The binder covers a mixed surface of its target, a DUF1285 domain-containing protein from Microvenator marinus: a stretch of aliphatic and aromatic side chains, bordered by a polar loop and a helix bearing positive charges. Nothing here has been assayed; every structure and every effect on binding is a model's prediction.

The target: MRKCAIDASDICLARGWSTRGRTLKEIDETLPEVVKNFLRKGAKLENITLHANGRWTHEGSPIENRNVAKAFHRHIDRTQGGTWVIHMAPYTYPIEVEDVGFFVERVSVDGNMLELDLLGETRLELDAAGLVFEEPDRLYIDLPNGYRARFLRSAYNTVMQYLDQDERGYVLDFGEKTYVLKPL

The starting binder: EEEEEEEAIEIAYQEMIIQAFISAVLKYNKHHDDDDMDDDELEKRLLKEAQKAFEKLVKELEKEMKKKQ

Predicted structure:
């Protein structure tokens, strides 16, 4: 009933869990029927991977066309069952995501605000309440759409210029406001 | 009642839908320049390439069906 809850992370690996995107144990029922049928027949999807640095590969080879990468970044979604996909109707293509599906490419000053430019050319205001710092050097932000984005090196360095530390933890000082970052 | 050939054809079409997308992406990645493009225009071009890839697969399937007759 409630076994392994204490050590589930380590014990689950010992049970021979398979990588996502392959037809080994269980297929996400929330995928489109055509995709589920493809996987049920044991057919293999060509691997598309979004890496932790925001780059894409197909079967291990870089996808370097900037327009393709932009289209992928703008069409990343996740099924209700937890499978990462590229969705460009009528197509839904399962992919692998190493860390997060969204990335902050650049941070800039706009008046009293910091603005975020995401890969895929989405732009939004930094909301410090969503910032999450994971030691030693990973910075994330929880987006309004419910997904998490990772700051790429240049964006990370820009935010670090305004980051400080006090008895409350990490704090972001910008303009005349101070924001306390939540811990992971 | 459903003949084995009809089921096999339907299965082939389902597989072709999945493969058309990846084929179009790879072809676009290899053969189109990197000029910045509006997202709506980019999506339109990728979907057009997917349609072309699908039609090519259908023609290949039709050739295989003729060989079996």
């Amino acid at each position: 009933m409630r076994k392994c809850a204490i050590d589930a992370s380590d014990i689950c690996l010992a049970r021979g869990w398979s990588t996502r995107g392959r037809t080994l144990k269980e297929i996400d029922e929330t995928l489109p029927e055509v995709v589920k049928n493809f996987l049920r027949k044991g057919a293999k999807l060509e691997n598309i991977t979004l890496h932790a640095n925001g780059r894409w590969t197909h079967e291990g080879s870089p996808i370097e066309n900037r327009n393709v990468a932009k289209a992928f970044h703008r069409h990343i979604d996740r099924t209700q069952g937890g499978t990462w996909v590229i969705h460009m109707a009528p197509y839904t293509y399962p992919i692998e995501v190493e860390d997060v599906g969204f990335f902050v490419e650049r941070v800039s000053v706009d008046g009293n605000m910091l603005e975020l430019d995401l890969l895929g050319e989405t732009r939004l205001e930094l909301d410090a309440a969503g910032l999450v710092f994971e030691e030693p050097d990973r910075l994330y932000i929880d987006l309004p759409n419910g997904y998490r984005a990772r700051f790429l090196r240049s964006a990370y360095n820009t935010v670090m210029q305004y980051l400080d530390q006090d008895e409350r933890g990490y704090v972001l000082d910008f303009g005349e406001k101070t924001y306390v970052l939540k811990p992971l | 009642e459903e003949e084995e050939e009809e089921e096999a054809i339907e299965i082939a079409y389902q597989e072709m839908i999945i493969q058309a997308f990846i084929s179009a992406v790879l072809k676009y990645n290899k053969h189109h320049d990197d000029d910045d493009m509006d997202d709506d225009e980019l999506e339109k071009r990728l979907l057009k390439e997917a349609q072309k890839a699908f039609e090519k697969l259908v023609k290949e399937l039709e050739k295989e069906m003729k060989k079996k007759q």

The binder is two helices joined by an acidic loop. Its first helix runs from the target's Val34 and Phe38, past Tyr91 and Tyr93, to Asn65; its loop lies by the target's Arg66, and its second helix crosses Ala71 and Met88.

The first trial is I17S, and the binder with it is predicted to outbind the starting design. In the first helix, Ile17 rests against the target's Val34 and Tyr91, whereas serine only grazes Tyr91. Lost packing hardly explains a gain, though a smaller side chain may let the helix settle differently. Ser17 is carried forward.

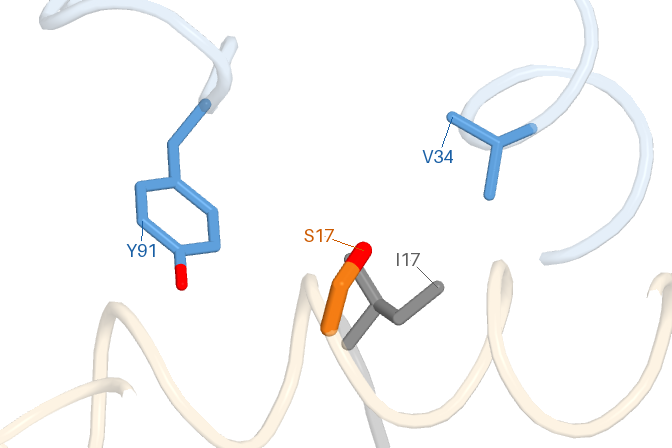
I17S beside the target's Val34 and Tyr91, with the old side chain gray, the new one orange and target residues blue. Here and below, any dashes link polar atoms that lie close in one sampled model; the text goes by what most predictions agree on, which may be fewer bonds.

With D34N, in the binder's loop, predicted binding is about unchanged. Asparagine keeps the packing against the target's Asn65 and Arg66 but gives up the salt bridge to Arg66. The binder's Asp36 takes over that bridge, which may compensate. Asp34 stays.

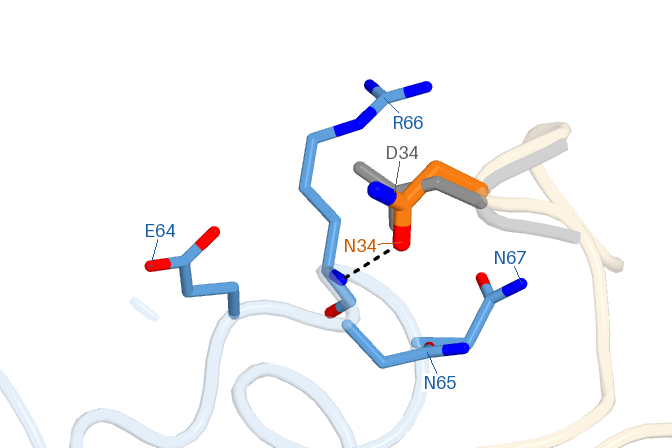
D34N with the target's Glu64, Asn65, Arg66 and Asn67.

The model suggests that Q14I leaves affinity far lower than before. Gln14, in the first helix, lies against the target's Val34. Isoleucine might seem a natural partner for valine, but the variant cannot be placed reliably on the target, so no contacts explain the loss. Gln14 remains.

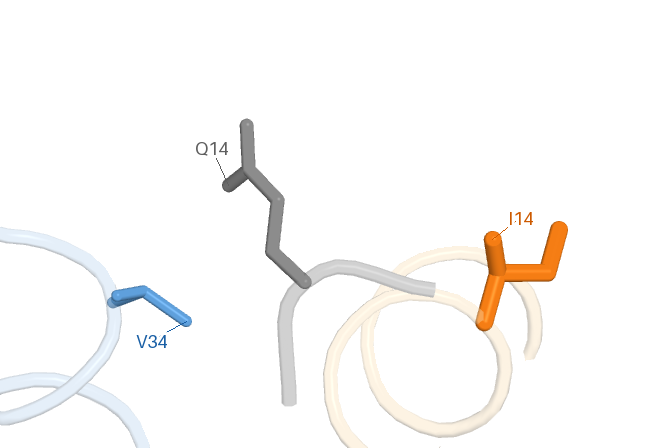
Q14I, laid onto the earlier design's pose, beside the target's Val34.

With D39W and L42H together in the second helix, the binder's hold is expected to loosen. Tryptophan still touches the target's Lys70 and Arg74 but forfeits aspartate's salt bridges to them. Histidine hydrogen-bonds to the target's Asn67 but loses leucine's contact with Ala71. Either could be the cost, and neither is kept.

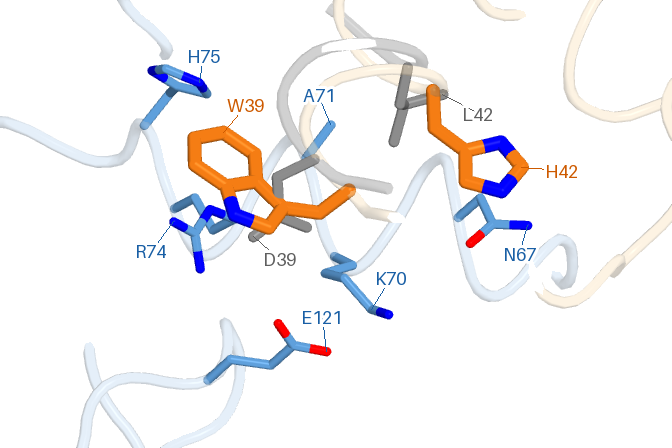
D39W and L42H among the target's Asn67, Lys70, Ala71, Arg74, His75 and Glu121.

Between the best design so far and a variant with N29V and D35V, the predicted better binder is the former, by a wide margin. Asn29, ending the first helix, hydrogen-bonds to the backbone of the target's Asn65; valine can only lean on Asn65 and Val68. The binder's residue 35 keeps its backbone bond to Asn67, so I suspect position 29, though the pair cannot be separated.

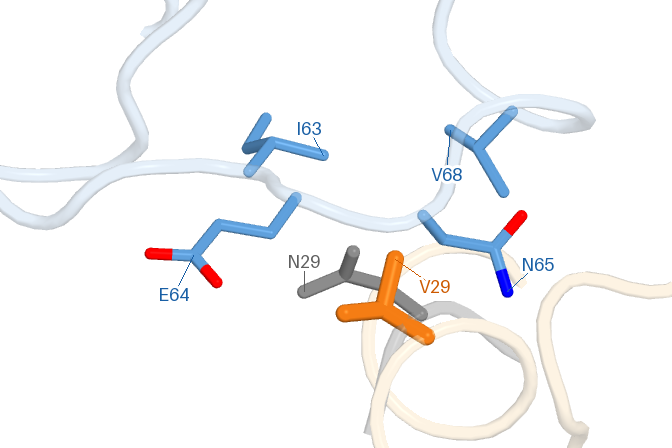
N29V with the target's Ile63, Glu64, Asn65 and Val68.

The binder with S17V is predicted to underperform the best design so far. Valine restores packing on the target's Tyr91, yet like isoleucine it fares worse than serine. The position seems to prefer something small or polar to a branched hydrophobe, and Ser17 stays.

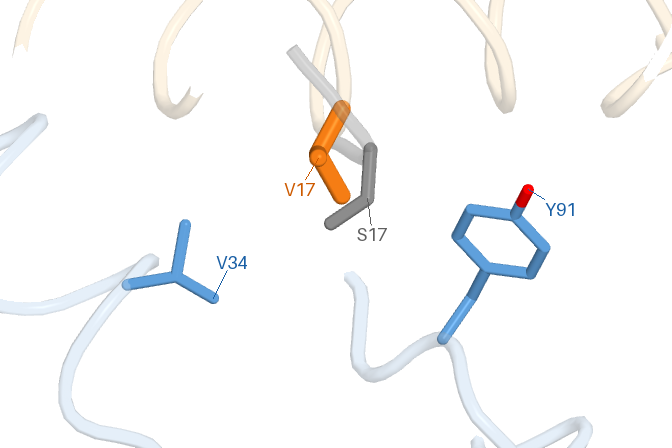
S17V beside the target's Val34 and Tyr91.

After I22R, predicted binding drops sharply. Ile22, midway along the first helix, nestles among the target's Glu46, Ile48 and Tyr93. Arginine forms a salt bridge with Glu46 but loses Ile48, and the charge pair apparently cannot repay the loss of a snug nonpolar fit. Ile22 is retained.

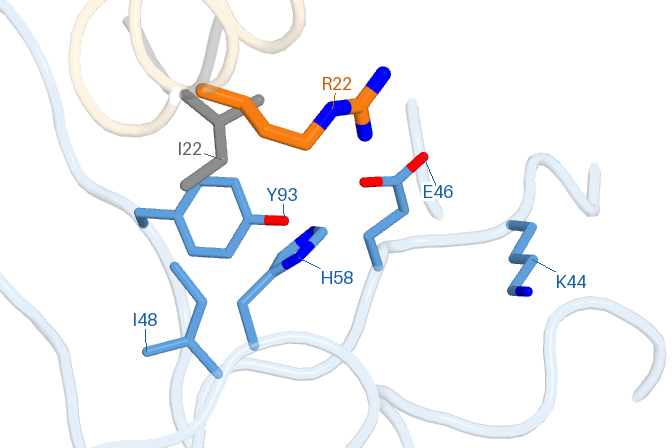
I22R with the target's Lys44, Glu46, Ile48, His58 and Tyr93.

For Q14L with E15K, the model suggests much lower affinity, and it offers no dependable pose. Leucine puts another hydrophobe by the target's Val34, while lysine turns Glu15's salt bridge with the target's Lys41 into a likely repulsion. Either might do the damage; both are dropped.

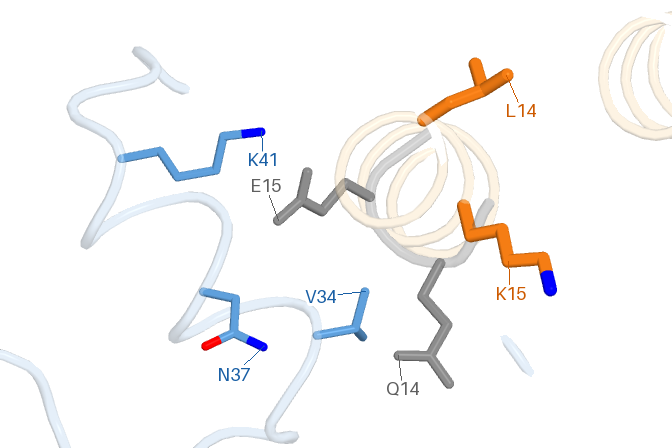
Q14L and E15K, laid onto the earlier design's pose, near the target's Val34, Asn37 and Lys41.

Given I18V and L42F together, the binder's hold is expected to tighten. In the first helix, valine keeps the target's Phe38 and Tyr93 while releasing Val34 and Val35. In the second, phenylalanine adds the target's Val68 to the Asn67 and Ala71 that leucine reaches. The ring may fill that space better, but the credit belongs to the pair, and both go forward.

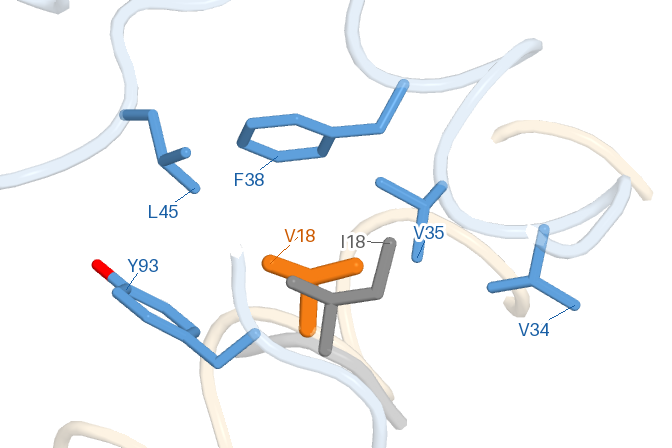
I18V with the target's Val34, Val35, Phe38, Leu45 and Tyr93.

Of the best design so far and its E43Q variant, neither is predicted to be the better binder. Glu43, in the second helix, makes a salt bridge with the target's Arg74 and a hydrogen bond with His75, and touches Ala71 and Met88. Glutamine keeps only Met88, so those polar contacts look dispensable. Glu43 stays.

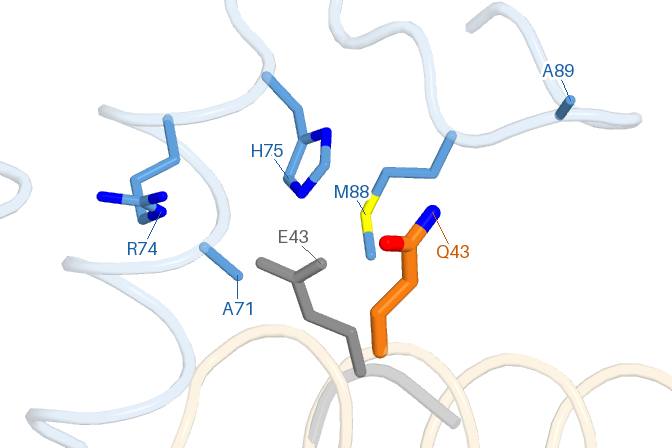
E43Q with the target's Ala71, Arg74, His75, Met88 and Ala89.

The binder with M37I is predicted to outbind the best design so far. Both side chains merely brush the target's Asn67, but the binder's Asp33 now hydrogen-bonds to Asn65 and the backbone of Arg66. The branched residue may help indirectly, by shaping the binder's loop. Ile37 is carried forward.

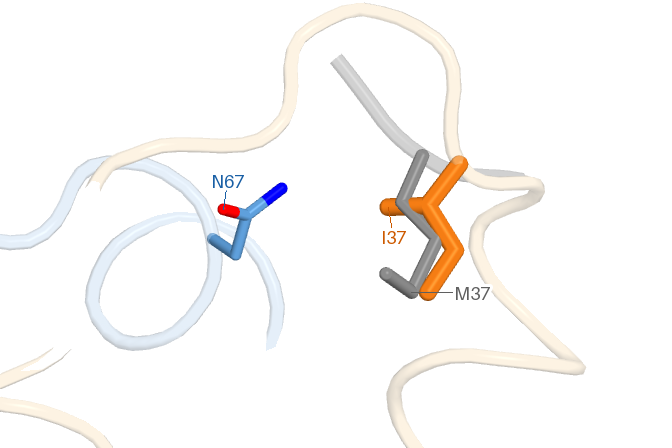
M37I beside the target's Asn67.

After Q14V and N29Y, predicted binding is greatly reduced. Val14 touches the target's Val34 and Phe38 but loses the hydrogen bond that Gln14 now makes to Asn37. Tyr29 lies on the target's Pro62 and Ile63, without asparagine's bonds to the backbone of Glu64 and Asn65. Both replacements trade polar contacts for packing, either could be responsible, and neither is kept.

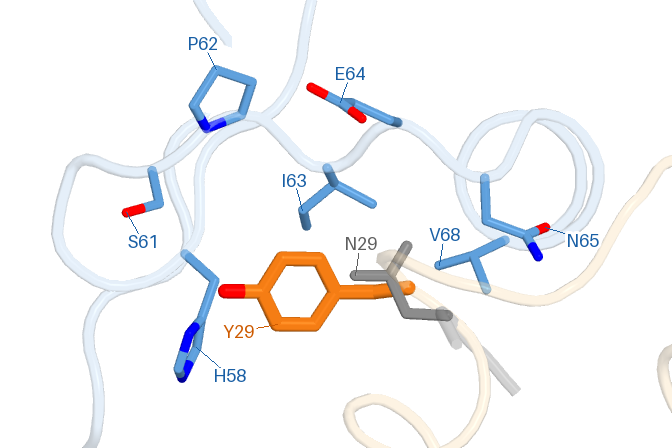
N29Y with the target's His58, Ser61, Pro62, Ile63, Glu64, Asn65 and Val68.

The model suggests that Q14S leaves affinity about where it was. Serine still touches the target's Val34 but no longer reaches Asn37. That hydrogen bond therefore seems optional, and the earlier losses involving position 14 may have more to do with hydrophobic bulk. Gln14 remains.

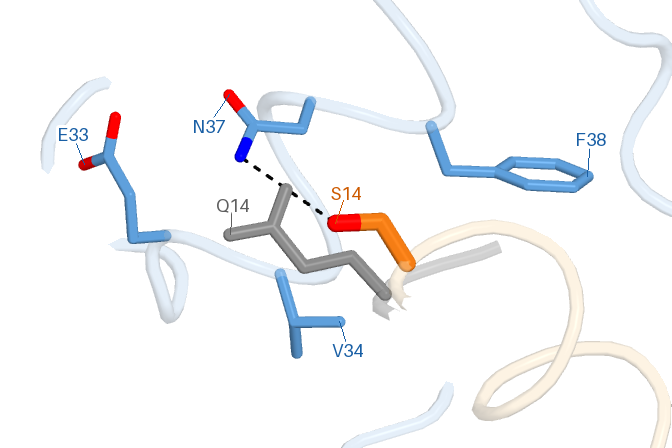
Q14S with the target's Glu33, Val34, Asn37 and Phe38.

With E43W and A50I in the second helix, the binder's grip is expected to hold roughly steady. Tryptophan abandons the target's Arg74 and His75 to lie on Met88 and Tyr91, while isoleucine touches Tyr91 just as alanine does. The extra bulk brings no net benefit and is not adopted.

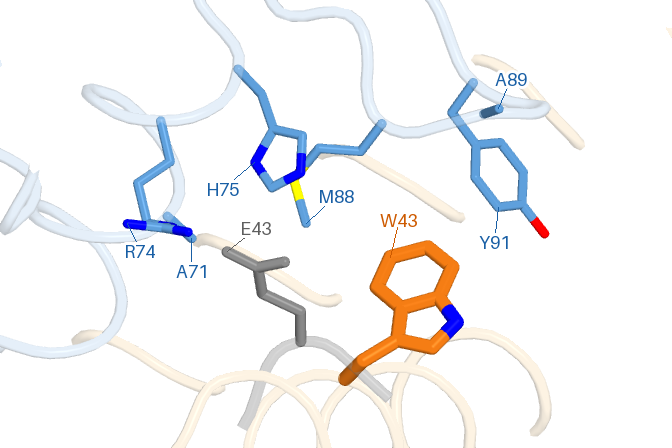
E43W with the target's Ala71, Arg74, His75, Met88, Ala89 and Tyr91.

Between the best design so far and a variant with F42L and E43I, the prediction strongly favors the former. Leucine loses the ring's contact with the target's Val68; isoleucine touches His75 and Met88 but makes no polar bonds. Since glutamine and tryptophan are tolerated at 43, losing Phe42 is a plausible cause, though isoleucine may bring its own penalty. Phe42 and Glu43 stay.

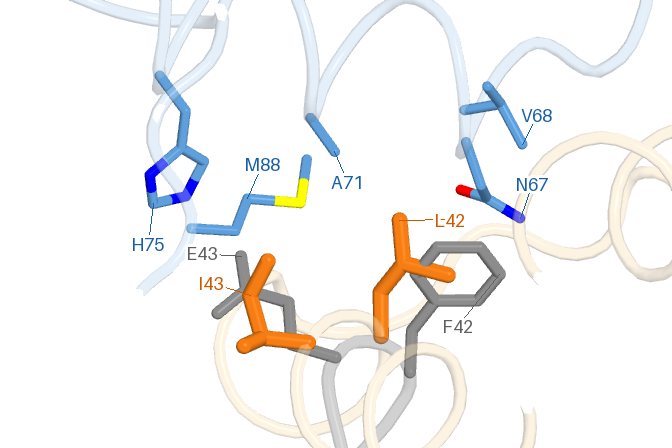
E43I and F42L, with the old binder laid onto the new pose, near the target's Asn67, Val68, Ala71, His75 and Met88.

The binder with Q14D is predicted to match the best design so far. Aspartate reproduces glutamine's packing on the target's Val34 and its hydrogen bond to Asn37. This fits a position that accepts varied polar side chains. Gln14 is retained.

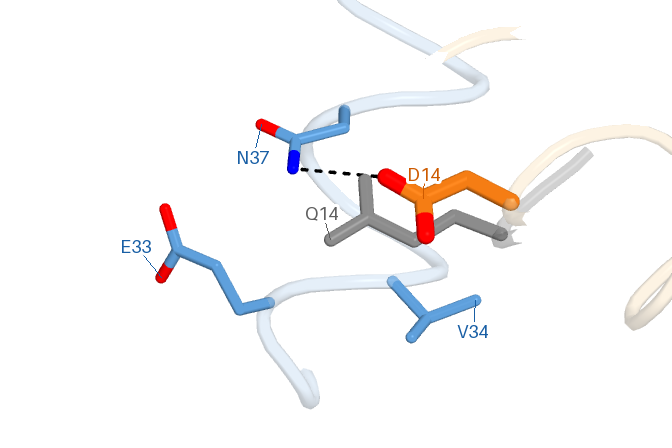
Q14D with the target's Glu33, Val34 and Asn37.

After E15I, predicted binding improves. Isoleucine gives up the salt bridge to the target's Lys41 but still lies against that residue and Phe38, and adds Ser9. The binder's Ala12, Met16 and Gln19 also pick up the target's Ala8, Cys12 and Trp17, respectively. A nonpolar side chain here seems to help the target's N-terminal segment close against the first helix. Ile15 goes forward.

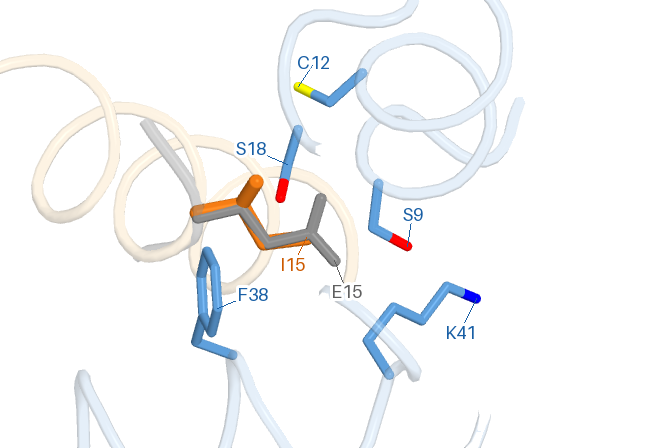
E15I, with the old binder laid onto the new pose, near the target's Ser9, Cys12, Ser18, Phe38 and Lys41.

The model suggests that I22N leaves affinity lower than before. Asparagine hydrogen-bonds to the target's Glu46 and His58 but, like arginine, loses Ile48. Again, new polar bonds appear to be a poor exchange for nonpolar packing here, and Ile22 stays.

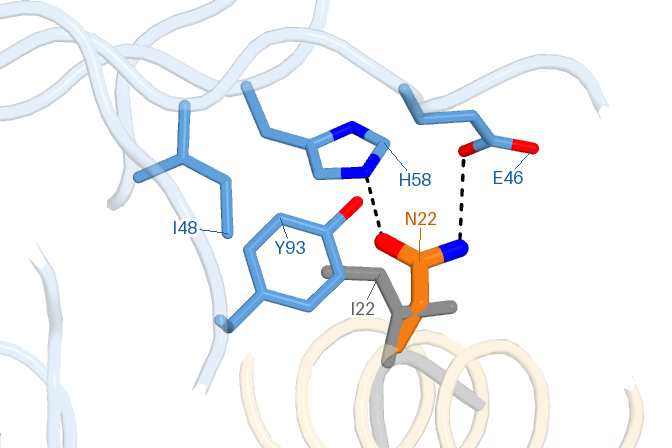
I22N with the target's Glu46, Ile48, His58 and Tyr93.

The best design overall carries E15I, I17S, I18V, M37I and L42F. It is predicted to bind far better than the start, with a confidently modelled interface.

Its sequence: EEEEEEEAIEIAYQIMSVQAFISAVLKYNKHHDDDDIDDDEFEKRLLKEAQKAFEKLVKELEKEMKKKQ

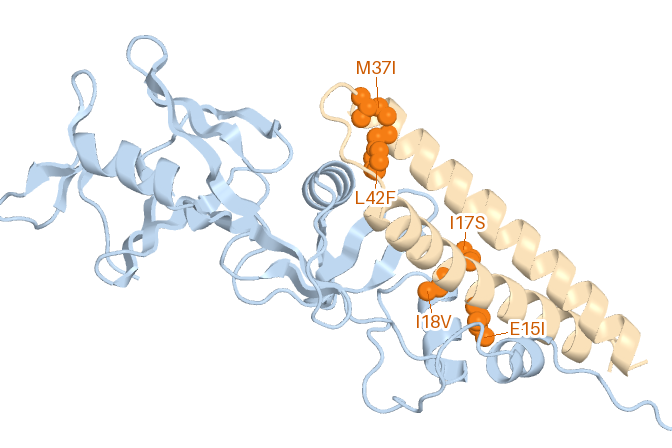
The final complex, with the target pale blue, the binder pale orange and the side chains that differ from the start as orange spheres.

For this target, the predictions favor a first helix with a well-fitted nonpolar face: Ile15 and Val18 on the target's Phe38, and Ile22 against its Ile48 and Tyr93. The binder's Phe21 and Val25, never varied, extend that face over Met88, Tyr91 and Phe72. In the second helix they favor Phe42 over the target's Val68 and Ala71, though it was only tested alongside other replacements, and in the loop they favor Ile37, probably for its shape.

At the margins, the predictions favor serine at binder position 17 and a polar residue at 14. Paired trials also argue, less firmly, for keeping Asn29 bonded to the backbone of the target's loop and Asp39 facing its Lys70 and Arg74. The charges at binder positions 34 and 43 look individually expendable. What the predictions warn against is an aliphatic side chain at 14, a branched hydrophobe at 17, and a polar or charged residue at 22, even one that makes attractive new bonds.